Side-chain replacements in a nanobody against an alphaproteobacterial toxin

The target is a toxin from Alphaproteobacteria, or possibly one domain of it.

Target sequence: MTGIIFSPAAQTDIDKIWDYTATSWNVDQAERYIQDIRDACHELAEGTRMSRPSDIRKGYRKVSVGSHFLYFKSNDAGQIIVVRILHQRMDVAKHL

Starting nanobody (VHH): QVQLVESGGGVVQPGRSLRLSCAASGFTLYDYFMGWYRQAPGKQRELVAYIYRKVDVTRYADSVKGRFTISRDNSKNTMYLQMNSLKPEDTAVYYCARINILTREADYWGQGTQVTVSS

Predicted starting complex, target first:
Amino acid sequence: MTGIIFSPAAQTDIDKIWDYTATSWNVDQAERYIQDIRDACHELAEGTRMSRPSDIRKGYRKVSVGSHFLYFKSNDAGQIIVVRILHQRMDVAKHL
Amino acid sequence: QVQLVESGGGVVQPGRSLRLSCAASGFTLYDYFMGWYRQAPGKQRELVAYIYRKVDVTRYADSVKGRFTISRDNSKNTMYLQMNSLKPEDTAVYYCARINILTREADYWGQGTQVTVSS
């Protein structure tokens, strides 16, 4: 995925979202939800998705996708680093 | 370190069967999307079968449906491809791969095992 880097924690967050969605619904719904996350990441890399500052840490931004926030920052090369993908009702301070 | 080692390739006549094995080390195979790819001479590598992480859901390319079966044995950390009714067009190097669900790309590959189907 061009222009996007996923932290190890964000990769683990994706695995959990997959497992929850696939078992709570079905694998087809899980595929669709993960595709929504991919689309959001692509739009962030292109600069076509609106995001908001995150209060929790300097330089972090967030964007909503379904019931989750993607928390991200930019590196000096202009790449988007997705740090966490957390349910919107989670206490972000405990997970960042 | 992640390692994938394929075995079971060979030369067989059309209509025969082969079973490929993929022994995984450095990670738990059950926890990942895993797949079998193949690359025929002069062609691009193509996905032929894959199995979902943590559930018994499998998917197949149209060209192999009904003939190939992907499976895994979690106690041996090993994935298999049972190839029945082999055809000359199945001739390829077969690779097992660990698939990243987020990117839909293989993160790790084995070295491959040659399957040749000829009279």

The site is mostly helical. It includes hydrophobic target residues such as Ile14, Trp18, Val27, Ile34 and, on a strand, Phe6, along with the charged Asp15, Asp19, Asp28, Glu31 and Arg38. Numbering is sequential along each chain and follows no antibody scheme.

All structures and binding effects here are computed predictions, not laboratory measurements. Each mutant is built on the best design so far, called the incumbent, and compared with it.

1. F33L+R104Y replaces Phe33 in CDR1, which rests on target Trp18, and Arg104 in CDR3, which pairs with target Glu31 but lies against the like-charged Arg38. Per the model, binding moves neither up nor down, so the starting design stays. Both new residues make little contact, while binder Arg59 picks up Glu31. Relief of repulsion may offset the losses.

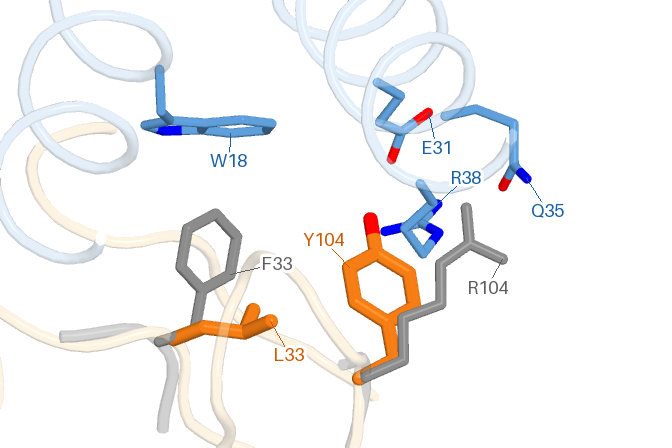
R104Y and F33L near target Trp18, Glu31 and Arg38, with old side chains gray, new ones orange and target residues blue. Throughout, dashed lines are the polar contacts of just the one model drawn; the discussion ignores those that don't recur across predictions.

2. R53G+I101V changes Arg53 in CDR2, which lies on target Trp18 and forms salt bridges with Asp15 and Asp19, and Ile101 in CDR3, which touches target Trp18 and Ile34. When these replacements enter the incumbent, predicted binding is greatly weakened. No reliable complex emerges. Losing the salt bridges is a plausible cause, though the smaller valine may contribute.

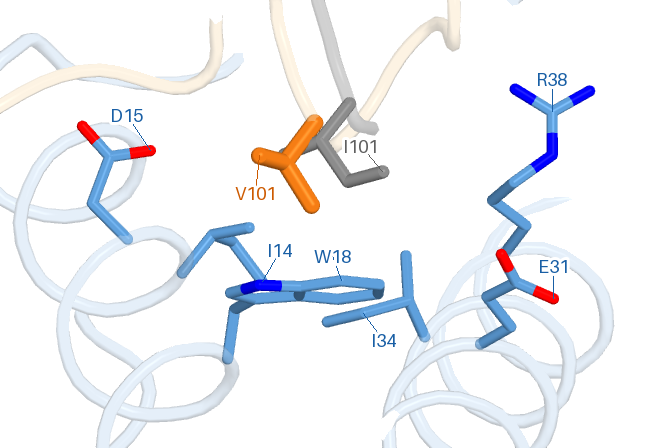
I101V among target Ile14, Trp18 and Ile34.

3. F33E+V55W alters Phe33, on target Trp18, and Val55, which grazes target Val27. Modelled binding strength seems lower than the incumbent's. Trp55 spreads over target Trp18, Ala22, Thr23 and Val27, but Glu33 finds no steady partner. A negative charge near this acidic surface may cost more than the added packing returns.

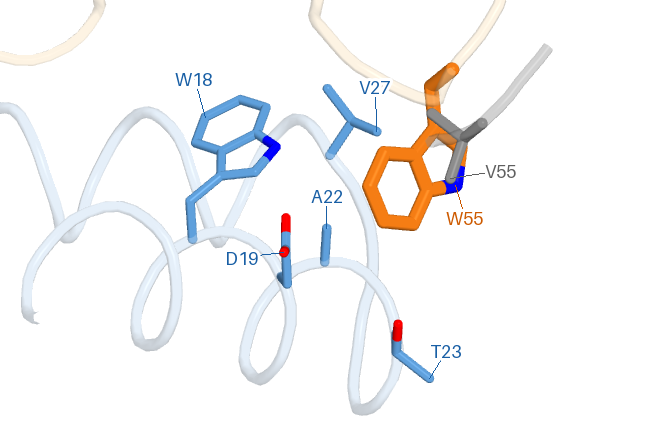
V55W beside target Trp18, Ala22, Thr23 and Val27.

4. F33Y+R53M changes two binder residues that touch target Trp18, with Arg53 also bridging to Asp15 and Asp19. If the pair goes ahead, the incumbent is expected to be the better binder by far. The mutant cannot be placed with confidence. Methionine keeps much of arginine's length without its charge, which suggests that packing alone is insufficient here.

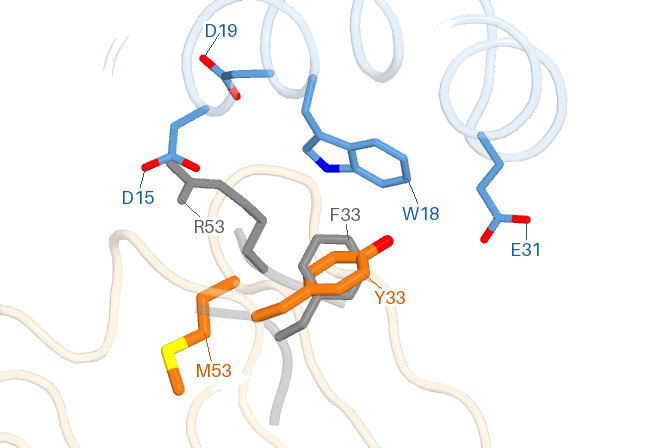
R53M and F33Y near target Asp15, Trp18 and Asp19.

5. R59Y+L102V replaces Arg59, salt-bridged to target Asp28, and Leu102, which sits against target Phe6 and Ile14. As a result, predicted affinity decreases. Val102 keeps leucine's partners, but Tyr59 makes no lasting contact and binder Arg53 loses target Asp15. Weaker charge pairing is a likely cause.

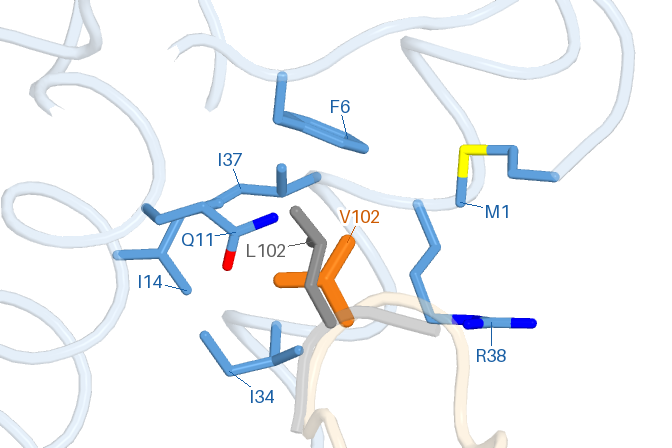
L102V facing target Phe6, Ile14 and Arg38.

6. Y52N+R104K changes Tyr52, which covers target Trp18 and Val27 and hydrogen-bonds to Glu31, and Arg104, which meets target Glu31 and Arg38. Assessed by the model, the mutant underperforms the incumbent. Asn52 hydrogen-bonds to Trp18 but leaves Val27, and Lys104 stays beside Arg38 without bridging to Glu31. A new bond from binder Tyr50 to Glu31 apparently fails to compensate.

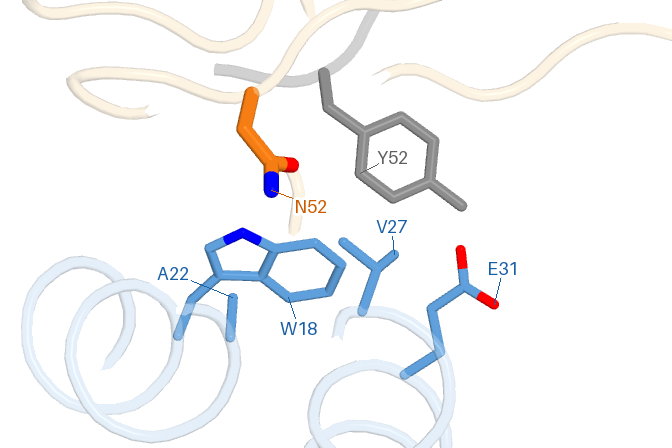
Y52N near target Trp18, Val27 and Glu31.

7. V55Y+N100H replaces Val55, at the edge of target Val27, and Asn100, hydrogen-bonded to target Gln11. Per the model, binding moves downward from the incumbent. Tyr55 reaches target Ala22 and bonds to Thr23, while His100 only brushes Gln11. The lost hydrogen bond may outweigh the new one, or a large ring may suit position 55 poorly.

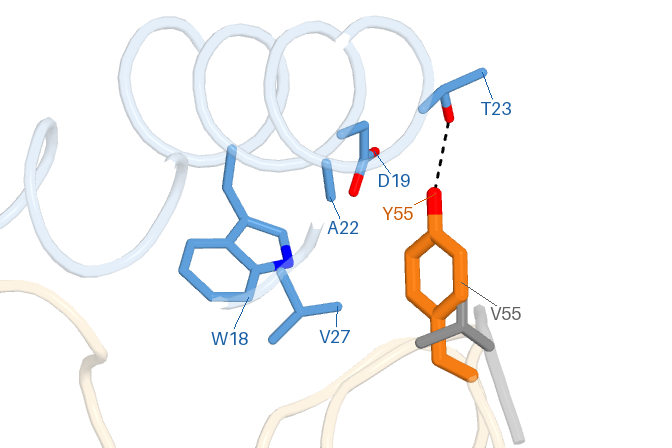
V55Y beside target Ala22, Thr23 and Val27.

8. I101M+L102W changes Ile101, on target Trp18 and Ile34, and Leu102, on target Phe6 and Ile14. When both are introduced, predicted binding improves, and this mutant becomes the incumbent. Met101 adds target Ile14 and Asp15, while Trp102 extends to Ile34, Ile37, Arg38 and Cys41. Both retain their backbone hydrogen bonds to Arg38. The flexible chain and broad ring probably fill this largely hydrophobic surface more completely.

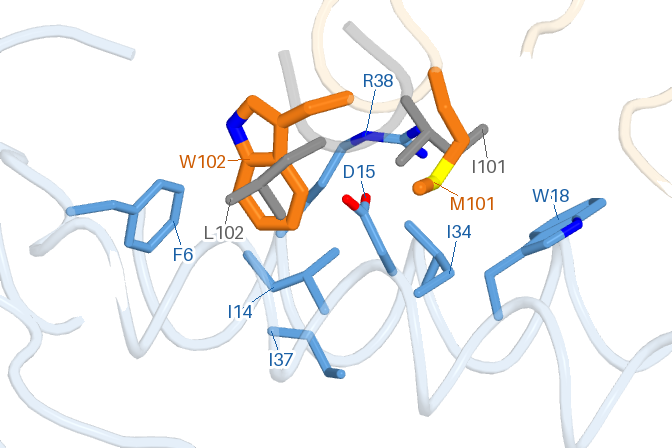
L102W and I101M among target Phe6, Ile14, Trp18, Ile34 and Ile37.

9. R53W+R104D replaces Arg53, now on target Trp18 and Asp19, and Arg104, alongside target Arg38. Computed binding strength seems far lower than the incumbent's, with no dependable docking. Aspartate might in principle suit Arg38, but the pair removes two positive charges and adds a negative one, probably a poor match for an acidic site.

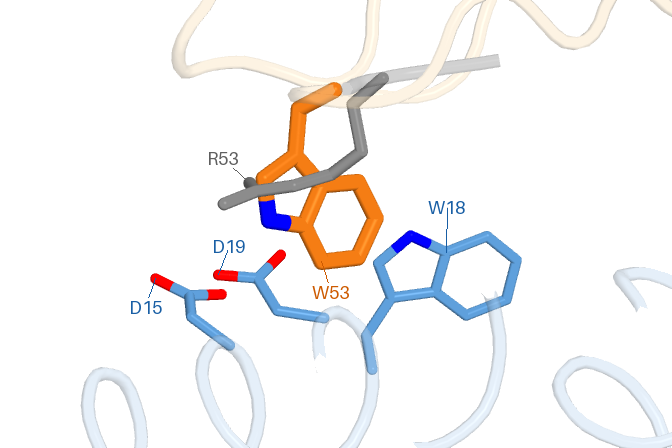
R53W near target Asp15, Trp18 and Asp19.

10. Y50H+Y52K alters Tyr50, which has no steady partner, and Tyr52, which contacts target Trp18, Val27 and Glu31. If these replacements go ahead, the incumbent is predicted to remain the better binder. His50 stays unengaged, while Lys52 keeps Trp18 and Val27 and forms a salt bridge with Glu31. These contacts do not explain the decline.

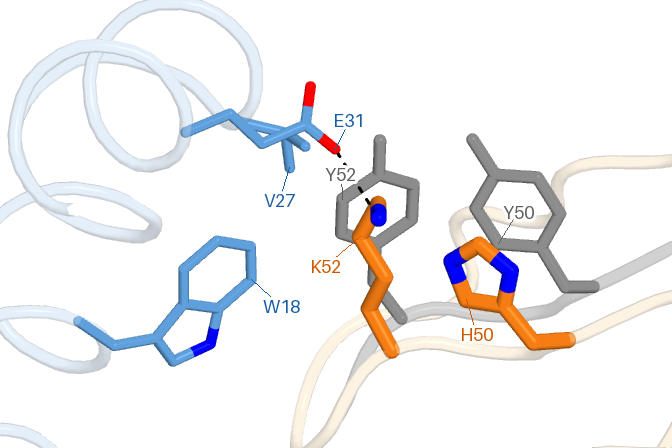
Y52K and Y50H near target Trp18, Val27 and Glu31.

11. R53Q+R59G removes the binder arginines that pair with target Asp19 and Asp28, respectively. As a result, predicted affinity falls sharply. The model settles on no trustworthy arrangement. Glutamine can donate hydrogen bonds but carries no charge, and glycine has no side chain, so the loss of both salt bridges is the likely reason.

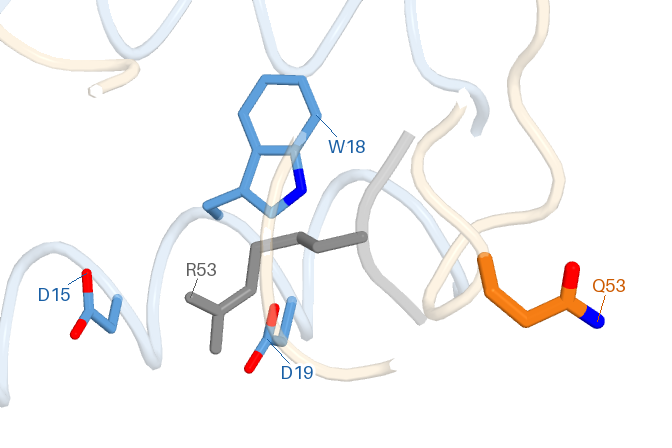
R53Q laid onto the earlier design's pose, with target Asp15, Trp18 and Asp19.

12. Y52E+W102Y changes Tyr52, on target Trp18, Val27 and Glu31, and Trp102, in the hydrophobic patch around target Phe6. Assessed computationally, the mutant underperforms the incumbent by a wide margin, and its placement is uncertain. Glu52 may repel Glu31, and the smaller ring at 102 may cover less of the patch.

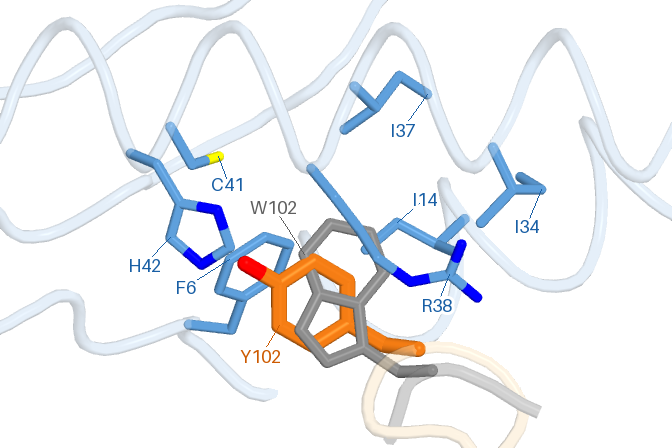
W102Y facing target Phe6, Ile14, Ile37 and Cys41.

13. W102L+R104P replaces Trp102, in that same patch, and Arg104, next to target Arg38. Per the model, binding moves downward. Leu102 touches target Phe6, Gln11 and Ile14, without tryptophan's wider reach or the backbone bond to Arg38. Pro104 still leans on Arg38. Reduced packing, a loop constrained by proline, or both could be responsible.

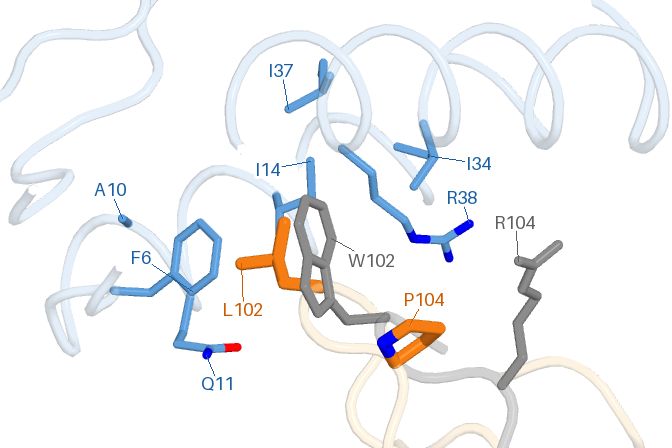
W102L and R104P near target Phe6, Gln11, Ile14 and Arg38.

14. F33N+T103S changes Phe33, on target Trp18, and Thr103, which has no stable target contact. When they are introduced, modelled binding improves, and the mutant becomes the incumbent. Neither new residue steadily touches the target, and binder Lys54 loses its salt bridge to target Asp19, so the contacts leave this gain unexplained.

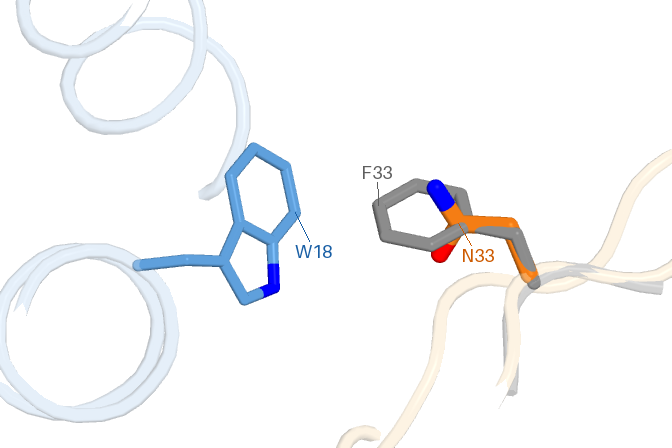
F33N beside target Trp18.

15. K54M+V57T replaces Lys54, now lying against target Asp19 without a salt bridge, and Val57, on target Val27. Predicted binding strength seems higher than the incumbent's, and both replacements are carried forward. Met54 and Thr57 keep the same partners, while binder Val55 settles onto target Ala22 and Thr23. The benefit may come from a better-seated CDR2, though neither replacement can be credited alone.

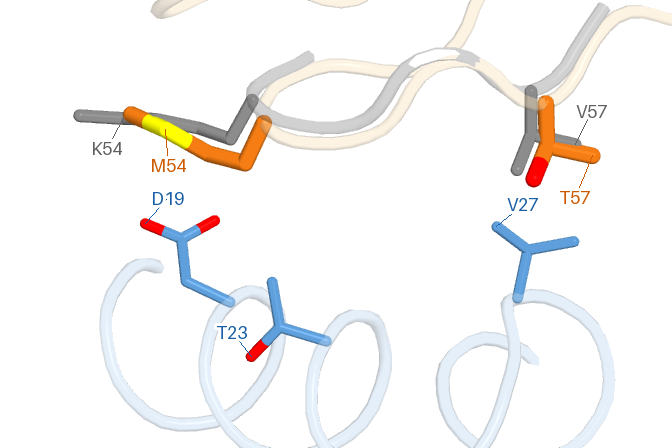
K54M and V57T near target Asp19, Thr23 and Val27.

16. V55I+R59L alters Val55, on target Ala22 and Thr23, and Arg59, paired with target Asp28. If the pair goes ahead, the incumbent is expected to be much the better binder. Ile55 only skims the helix and Leu59 has no steady partner. Losing both the close fit and the salt bridge probably accounts for the drop.

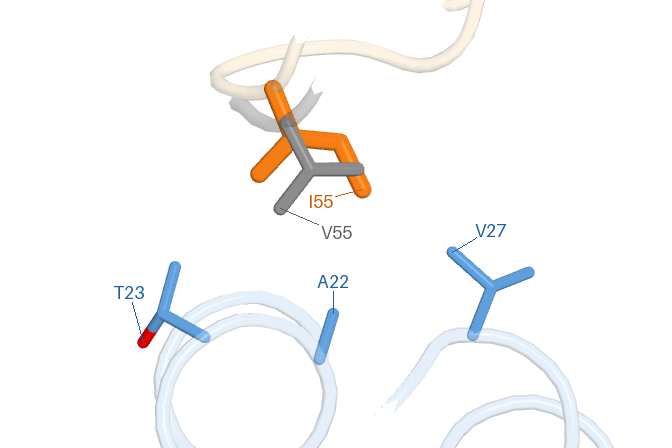
V55I beside target Ala22, Thr23 and Val27.

17. M54G+W102L changes Met54, on target Asp19, and Trp102, which spans the patch between target Phe6 and Cys41. As a result, computed affinity decreases steeply. Gly54 loses contact, Leu102 packs against only target Phe6 and Ile14, and binder Val55 leaves target Ala22 and Thr23. Both CDR2 and CDR3 appear to loosen.

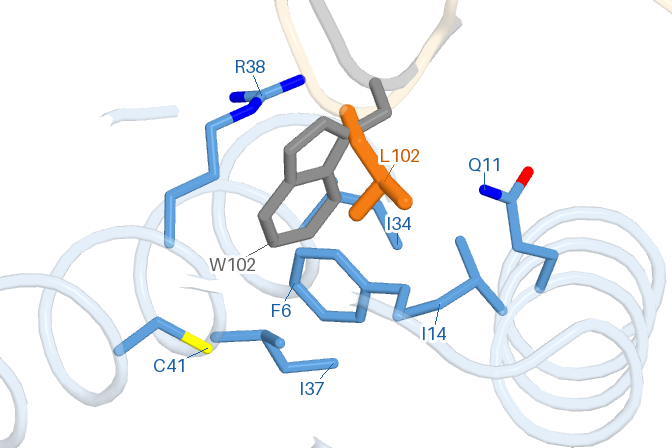
W102L facing target Phe6, Ile14, Ile37 and Cys41.

18. M54K+M101S replaces Met54, on target Asp19, and Met101, on target Ile14, Trp18 and Ile34. Assessed by the model, the mutant falls far short of the incumbent. Lys54 still touches Asp19, but binder Val55 slips off target Thr23, and Ser101 keeps only the backbone bond to target Arg38. A small polar side chain likely leaves this hydrophobic surface uncovered.

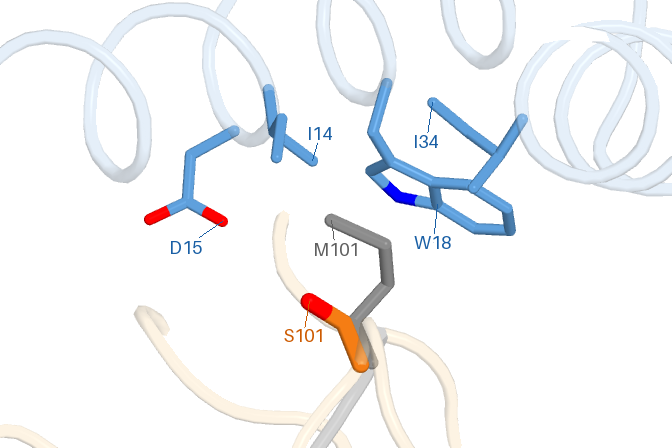
M101S among target Ile14, Trp18 and Ile34.

The best design overall is mutant 15, which carries F33N+K54M+V57T+I101M+L102W+T103S. It is predicted to bind far better than the starting nanobody, and its interface is modelled with confidence.

Final sequence: QVQLVESGGGVVQPGRSLRLSCAASGFTLYDYNMGWYRQAPGKQRELVAYIYRMVDTTRYADSVKGRFTISRDNSKNTMYLQMNSLKPEDTAVYYCARINMWSREADYWGQGTQVTVSS

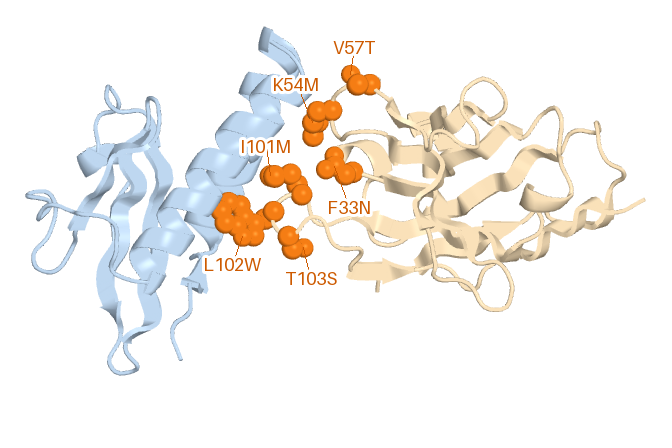
The whole final complex, with the target pale blue, the binder pale orange and side chains that differ from the start as orange spheres.

For this target, the predictions favor large hydrophobic side chains in CDR3. Binder Met101 covers target Ile14, Trp18 and Ile34, and Trp102 fills the patch around target Phe6, Ile37 and Cys41, while both make backbone hydrogen bonds to target Arg38.

In CDR2 they favor positive charge at particular places: Arg53 for target Asp15 and Asp19, and Arg59 for target Asp28. They also favor aromatic Tyr52 over target Trp18 and Val27, compact Val55 against target Ala22 and Thr23, and Met54 together with Thr57. Binder position 33 does not need an aromatic ring.

The changes to avoid are removing either of those arginines, shrinking 101 or 102, enlarging 55, and adding acidic residues near the site. Every mutant lacking Arg53 fails to give a reliable complex. Because all replacements come in pairs, each single-position preference remains an inference.